The target is ClpS from a Phycisphaerales bacterium, an adaptor that delivers proteins to the ATP-dependent Clp protease. The site of interest is a helical surface that mixes hydrophobic side chains with polar and charged ones.

Target sequence: MPQDNESMPIDPPSFEESNETATATPELVEPIMDRLPPYAVLLHNDEVTDMLDVIETITDVTPLNRHRAVEVMLEAHMQGVSLVLTTHRELAELYMEQFESKGLTVTIEPAR

The binder is a nanobody, and it starts as: EVQLVESGGGLVQAGGSLRLSCVASGITISENVMAWYRQPPGNERDWVATILGDVTLYADSVKGRFTVSRDNAKNTLYLQMNSLEPEDTATYYCWDYNAKIWGQGTLVTVSS

Here is the predicted structure of the unmutated complex.
Amino acid sequence: MPQDNESMPIDPPSFEESNETATATPELVEPIMDRLPPYAVLLHNDEVTDMLDVIETITDVTPLNRHRAVEVMLEAHMQGVSLVLTTHRELAELYMEQFESKGLTVTIEPAR
Amino acid sequence: EVQLVESGGGLVQAGGSLRLSCVASGITISENVMAWYRQPPGNERDWVATILGDVTLYADSVKGRFTVSRDNAKNTLYLQMNSLEPEDTATYYCWDYNAKIWGQGTLVTVSS
Repeated sequence: MPQDNESMPIDPPSFEESNETATATPELVEPIMDRLPPYAVLLHNDEVTDMLDVIETITDVTPLNRHRAVEVMLEAHMQGVSLVLTTHRELAELYMEQFESKGLTVTIEPAR
Repeated sequence: EVQLVESGGGLVQAGGSLRLSCVASGITISENVMAWYRQPPGNERDWVATILGDVTLYADSVKGRFTVSRDNAKNTLYLQMNSLEPEDTATYYCWDYNAKIWGQGTLVTVSS
């Protein structure tokens, strides 16, 4: 009697596939930060603060080394605005607040 | 007395090269933010290039053609100008951002 088709047709493929595929729920395994939109931290020109103090503030607030901090300060001074770094929104907001507490003007925006 | 003295200007054919010098006396420029500016005939003074330590920044109009450099042993700032164009015709000035002094200027004329 070839009526055992019933015992074969109902694979619980969704459960078994779900279990095997669900254990690789890649969003939970991989760092979620890789999927968050990045934010640019922008330093604006400042004619009040001494250039060397601007450099020191950048190196104190951010992980940028002195060479990069000088580049950022010069670009902001000469061109009006410079990209300090790109990071996650919450950290970019913290950087903006830390720069403002030191008297510097910083904005953040979604990076492309 | 503190002075910046430019030299090396002259008449050059389009496509040619010229090297400007700015010799500082009465101050040491090795740690200072130094710049080149230029003033085309009948126009306002425009920024050309800035140097602090190893960091250099250029106006878009000269990027890739001009190179600012410094010889600390000679207390001298240089501007190497290549692929000169008639629009580069100007009086070129050395500026020290820290001492807030200008040089006297050196005239560059680029003929077509």

Residues are numbered sequentially along each chain, not by an antibody scheme. Each mutant is built on the best design so far, called the template. All structures and binding outcomes here are computed predictions, and none comes from an assay.

## Mutant 1: V55H

Taken alone, the V55H mutant is predicted to bind ClpS less tightly than the template. The swap puts a larger, polar ring in the binder's CDR2 loop. Neither version has a reliable pose, so contacts cannot explain the drop.

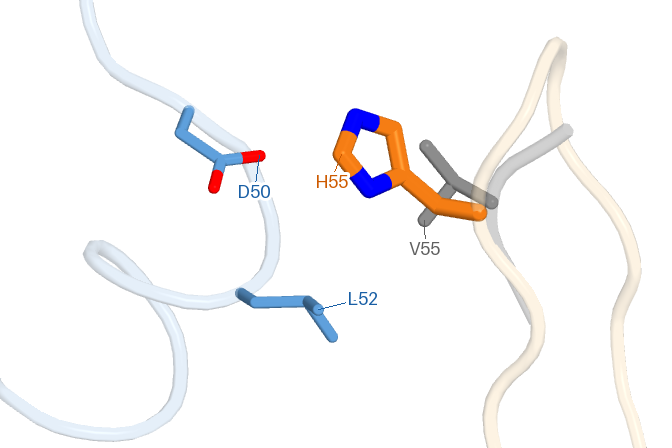
V55H near target D50 and L52, with the old side chain gray, the new one orange and target residues blue. Dashes in these pictures mark polar contacts in a single prediction; some don't hold up in repeat predictions, and the text doesn't count them.

## Mutant 2: T50G and L52R

T50G with L52R leaves the binder's predicted hold looser than the template's. CDR2 loses one side chain and gains a positive charge. With no trustworthy pose, neither swap can be singled out.

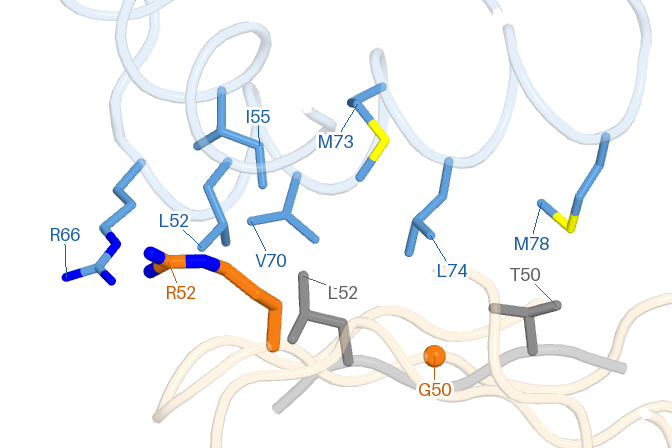
T50G and L52R with target I55, V70, M73 and L74.

## Mutant 3: L57H

L57H is predicted to bind about as effectively as the template. Histidine makes this CDR2 position more polar, but the binder's placement remains uncertain. The starting design stays.

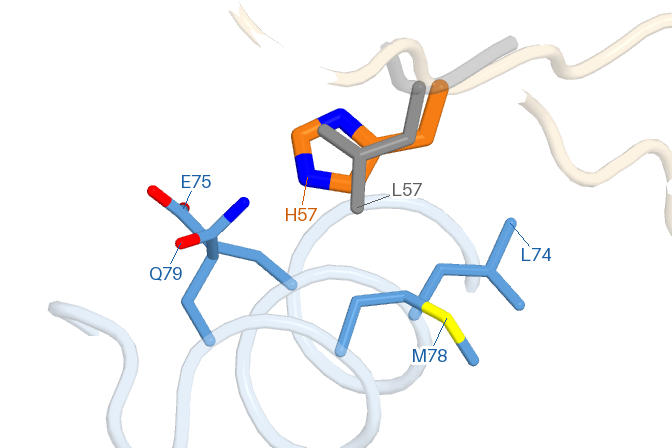
L57H with target L74, E75, M78 and Q79.

## Mutant 4: V55L and L57S

The mutant carrying V55L and L57S is predicted to bind less tightly than the template. One CDR2 side chain grows while the other becomes small and polar, and there are no dependable contacts to interpret.

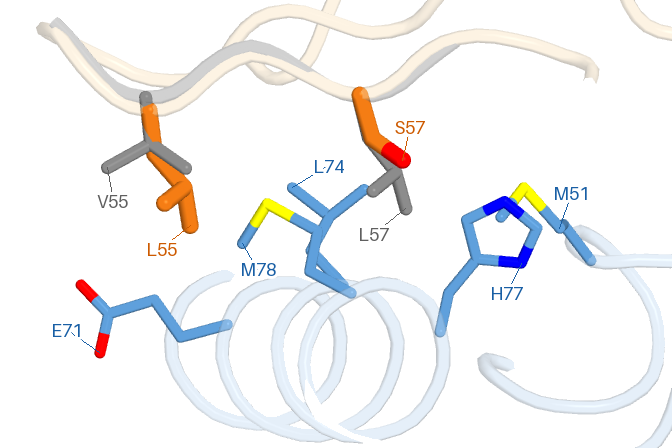
V55L and L57S with target E71, L74, H77 and M78.

## Mutant 5: T50D

T50D loosens the predicted hold relative to the template. A neutral threonine becomes a charged aspartate, but without a settled pose the cause of the loss stays open.

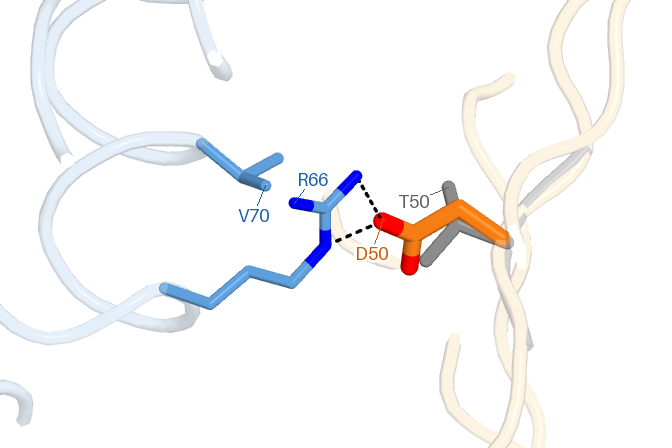
T50D with target R66 and V70.

## Mutant 6: Y97D

Y97D is predicted to be a far stronger binder than the template. The previously uncertain complex now has a well-defined pose, in which D97, in CDR3, rests against target H77 and hydrogen-bonds to it. A short carboxylate is a natural partner for histidine, and probably fits where the bulky tyrosine does not. This mutant becomes the template.

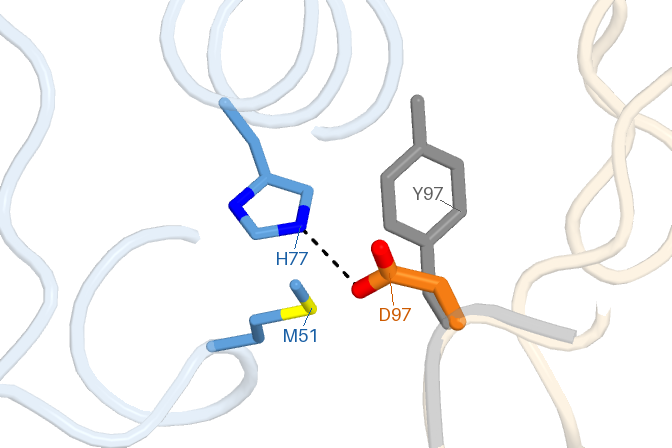
Y97D with target M51 and H77.

## Mutant 7: V55N and D97S

Together, V55N and D97S are expected to make binding far weaker than the template's. In the template, V55 lies against target H67, V70 and E71, and D97 bonds to target H77. The mutant has no reliable pose. Either losing the hydrophobic valine or removing the carboxylate could be responsible.

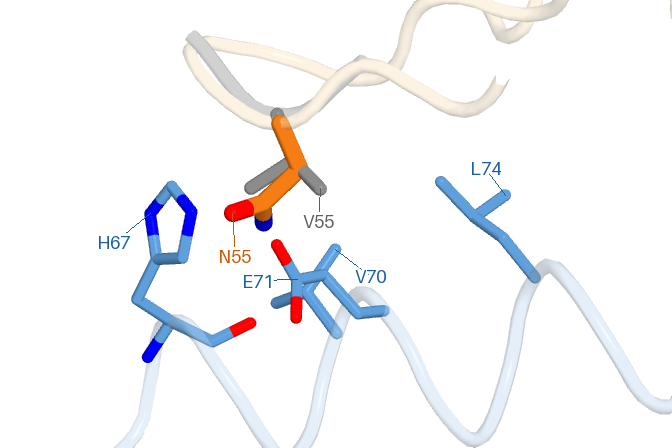
V55N overlaid on the template's pose, with target H67, V70, E71 and L74.

## Mutant 8: A35M

A35M leaves the modelled grip looser than the template's. In CDR1, A35 only grazes target M78, while methionine presses against it. The pose shifts, and binder L52 and L57 pick up target V70 and M78, respectively. However, binder V33 loses target L74, and framework residues Y37 and W47 lose target M78 and Q79. The extra bulk seems to displace its neighbors.

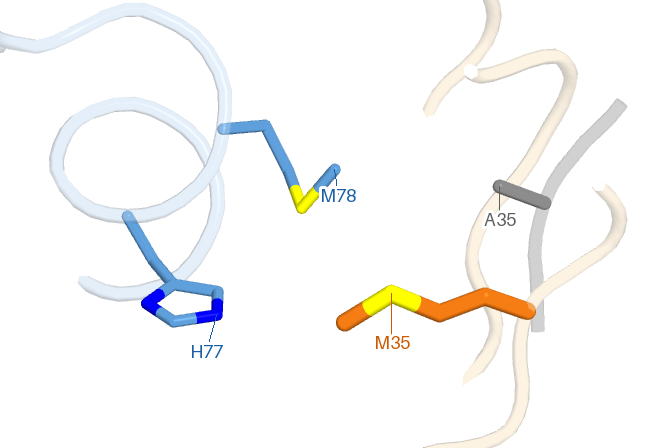
A35M with target H77 and M78.

## Mutant 9: L52W

L52W is a stronger predicted binder than the template. The CDR2 leucine touches only target L74. Tryptophan keeps that contact and also reaches the target's own L52, along with I55, V70 and M73. Its broad ring likely covers a hydrophobic patch that leucine is too small to span. The swap joins the template.

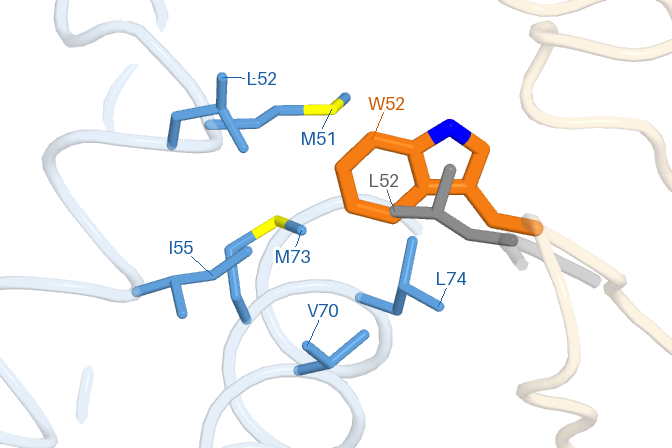
Binder L52W with target L52, I55, V70, M73 and L74.

## Mutant 10: V33I and L57V

The V33I and L57V mutant is predicted to bind far more tightly than the template. In CDR1, I33 keeps valine's contact with target L74 and adds target M51. V57 meets target E71, L74 and E75, just as leucine does. Longer hydrophobic reach at 33 and a more compact fit at 57 could both help, so neither gets sole credit. Both are carried forward.

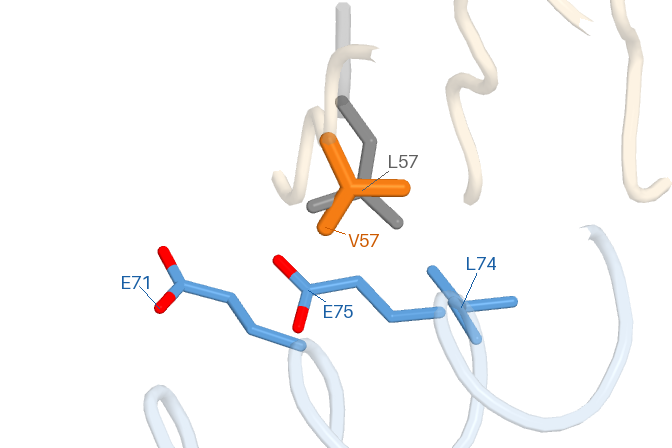
L57V with target E71, L74 and E75.

## Mutant 11: A35M

On the updated template, A35M leaves the predicted hold far looser. Methionine again turns a glancing touch on target M78 into full contact. Binder Y37 and T50 lose that same residue, and I33 loses target L74, which suggests crowding in a space already well filled.

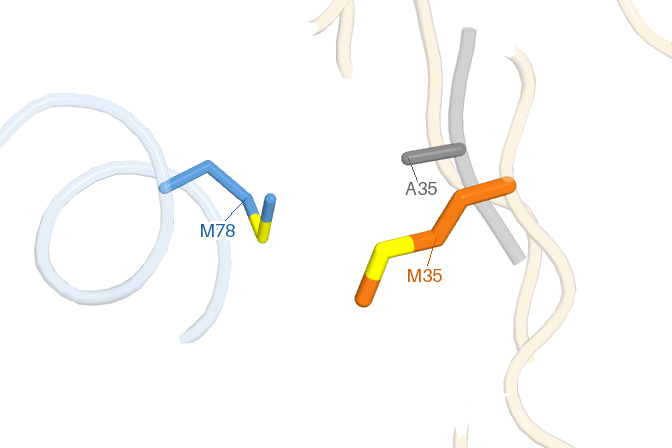
A35M with target M78.

## Mutant 12: T50Y and V57Y

T50Y with V57Y is expected to be a far weaker binder than the template. Before the swaps, T50 sits against target L74 and M78, and V57 against target E71, L74 and E75. Afterward, no convincing pose emerges. The aromatic rings may be too large this close to the helix, though their effects cannot be separated.

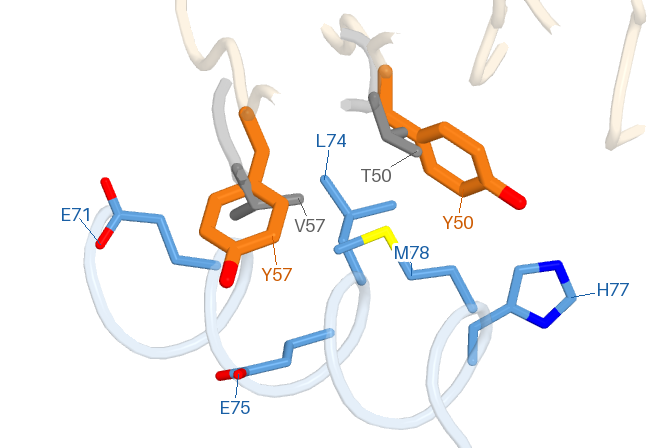
T50Y and V57Y with target E71, L74, E75 and M78.

## Mutant 13: D97F

By itself, D97F is predicted to bind far less tightly than the template. Phenylalanine cannot make aspartate's hydrogen bond to target H77 and leans on target M78 instead. In the shifted pose, binder W52 gains target L52, and the backbone of binder Y58 hydrogen-bonds to target Q79. But I33 loses target M51 and L74, and Y37 loses target M78. The aspartate appears to help position the whole binder.

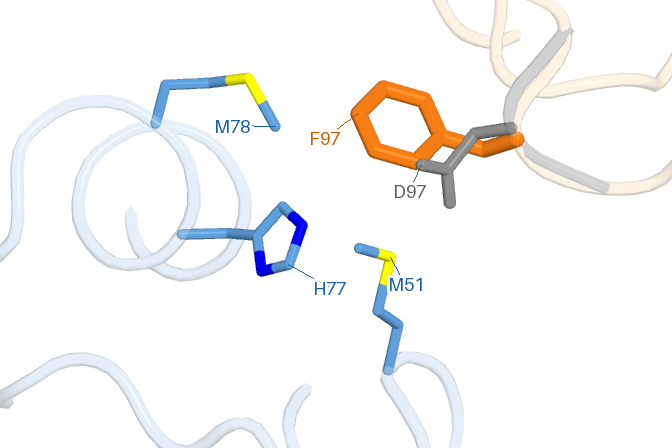
D97F with target M51, H77 and M78.

## Mutant 14: V55L

V55L leaves the computed hold far looser than the template's. Leucine keeps target H67, V70 and L74 but drops E71, and the binder moves. New contacts form, including a hydrogen bond from binder Y37 to the backbone of target M78. Yet Y37 stops packing against that residue, T50 loses target L74, and W52 loses target I55. Leucine's longer, differently branched shape apparently fits poorly.

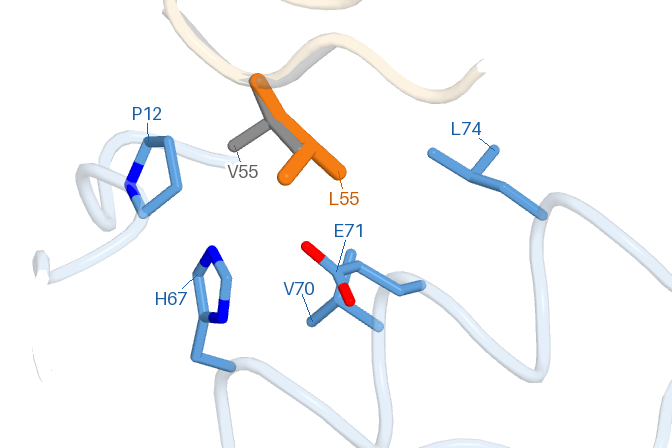
V55L with target H67, V70, E71 and L74.

## Mutant 15: V57I

V57I is predicted to be about as effective a binder as the template. Both side chains touch target E71, L74 and E75, and both branch next to the backbone. The extra carbon seems tolerated without adding anything, and the template keeps valine.

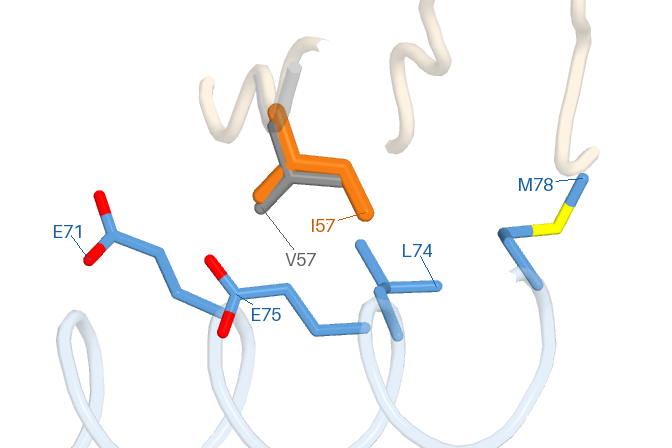
V57I with target E71, L74, E75 and M78.

## Mutant 16: W52I and V57H

The W52I and V57H mutant is expected to bind far less tightly than the template. Its pose becomes uncertain. Isoleucine probably cannot match tryptophan's spread over target I55, V70, M73 and L74, while histidine may fit less well than valine beside target E71, L74 and E75. Either could drive the loss.

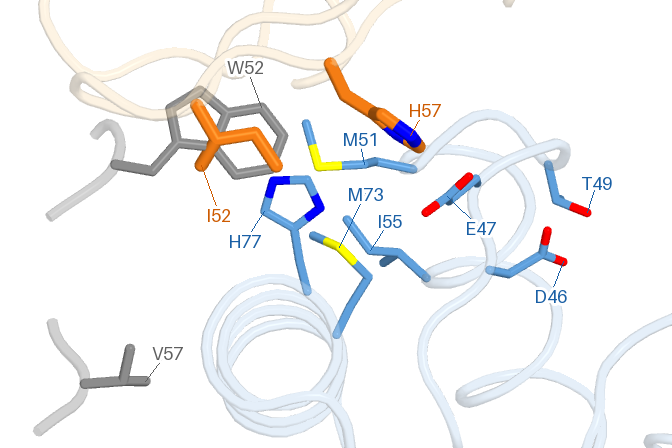
W52I and V57H with target M51, I55, M73 and H77.

## Mutant 17: V55Q

V55Q makes the predicted grip far looser than the template's. Valine nestles among target H67, V70, E71 and L74, whereas the glutamine mutant cannot be placed with confidence. As with the other swaps here, a larger or more polar side chain seems unwelcome.

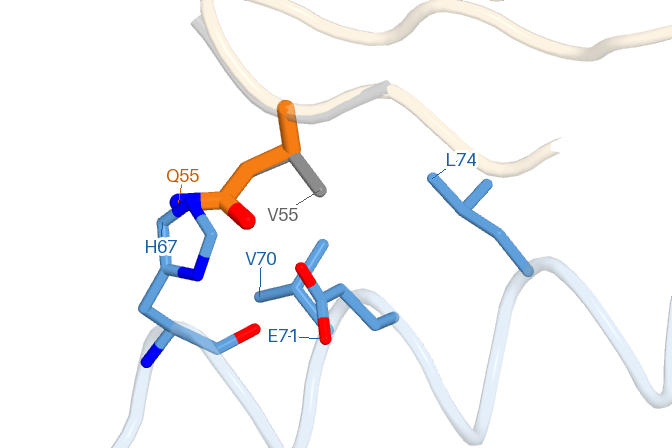
V55Q overlaid on the template's pose, with target H67, V70, E71 and L74.

## Mutant 18: A35I

A35I is modelled as a weaker binder than the template. Isoleucine engages target M78 more fully than alanine, but binder T50 loses that residue, and binder I33 and V55 lose target L74. As with methionine, added bulk appears to cost more than it gains.

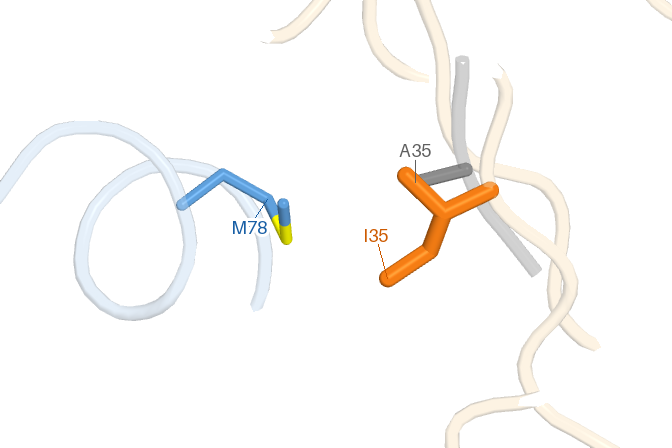
A35I with target M78.

## Mutant 19: T50L

Taken alone, T50L is predicted to bind far less tightly than the template. Threonine touches target L74 and M78, while leucine leaves no dependable pose. A hydrophobic side chain ought to suit those partners, so size or shape is the likelier problem.

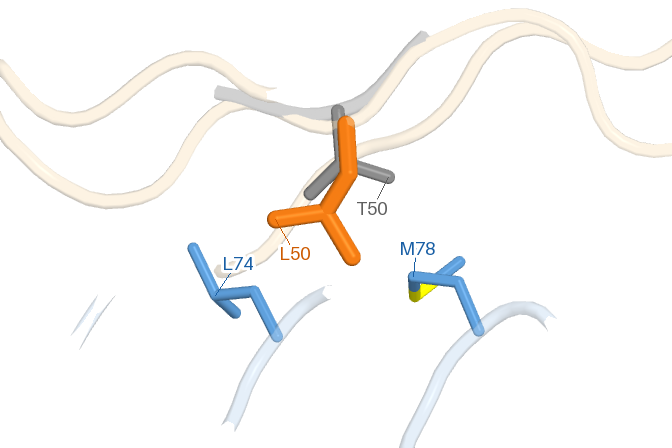
T50L overlaid on the template's pose, with target L74 and M78.

## What ClpS wants from a binder

The best design is mutant 10, which carries V33I, L52W, L57V and Y97D and is predicted to bind far more tightly than the start.

Its sequence is: EVQLVESGGGLVQAGGSLRLSCVASGITISENIMAWYRQPPGNERDWVATIWGDVTVYADSVKGRFTVSRDNAKNTLYLQMNSLEPEDTATYYCWDDNAKIWGQGTLVTVSS

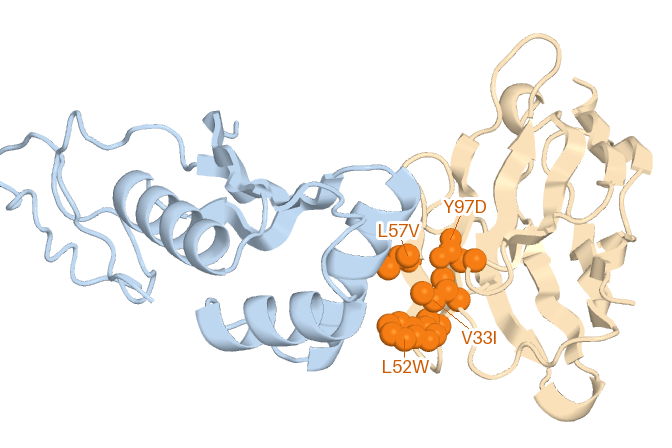
The final complex, with ClpS pale blue, the binder pale orange and the side chains that differ from the start as orange spheres.

The predictions favor a closely fitted, mostly hydrophobic face around target L74 and M78, with an aspartate at binder position 97 to hydrogen-bond to target H77. On the binder, they favor a broad tryptophan at 52 over target I55, V70, M73 and L74, a compact valine at 55, and valine or isoleucine at 57. Isoleucine at 33, introduced alongside V57, bridges target M51 and L74. Threonine at 50 and framework residues Y37 and W47 surround target M78.

The predictions disfavor enlarging binder A35, replacing T50 or V55 with larger or more polar residues, and putting an aromatic ring at 97. On this surface, extra bulk seems to pay when it reaches uncovered hydrophobic ground, and to cost when it displaces contacts already in place.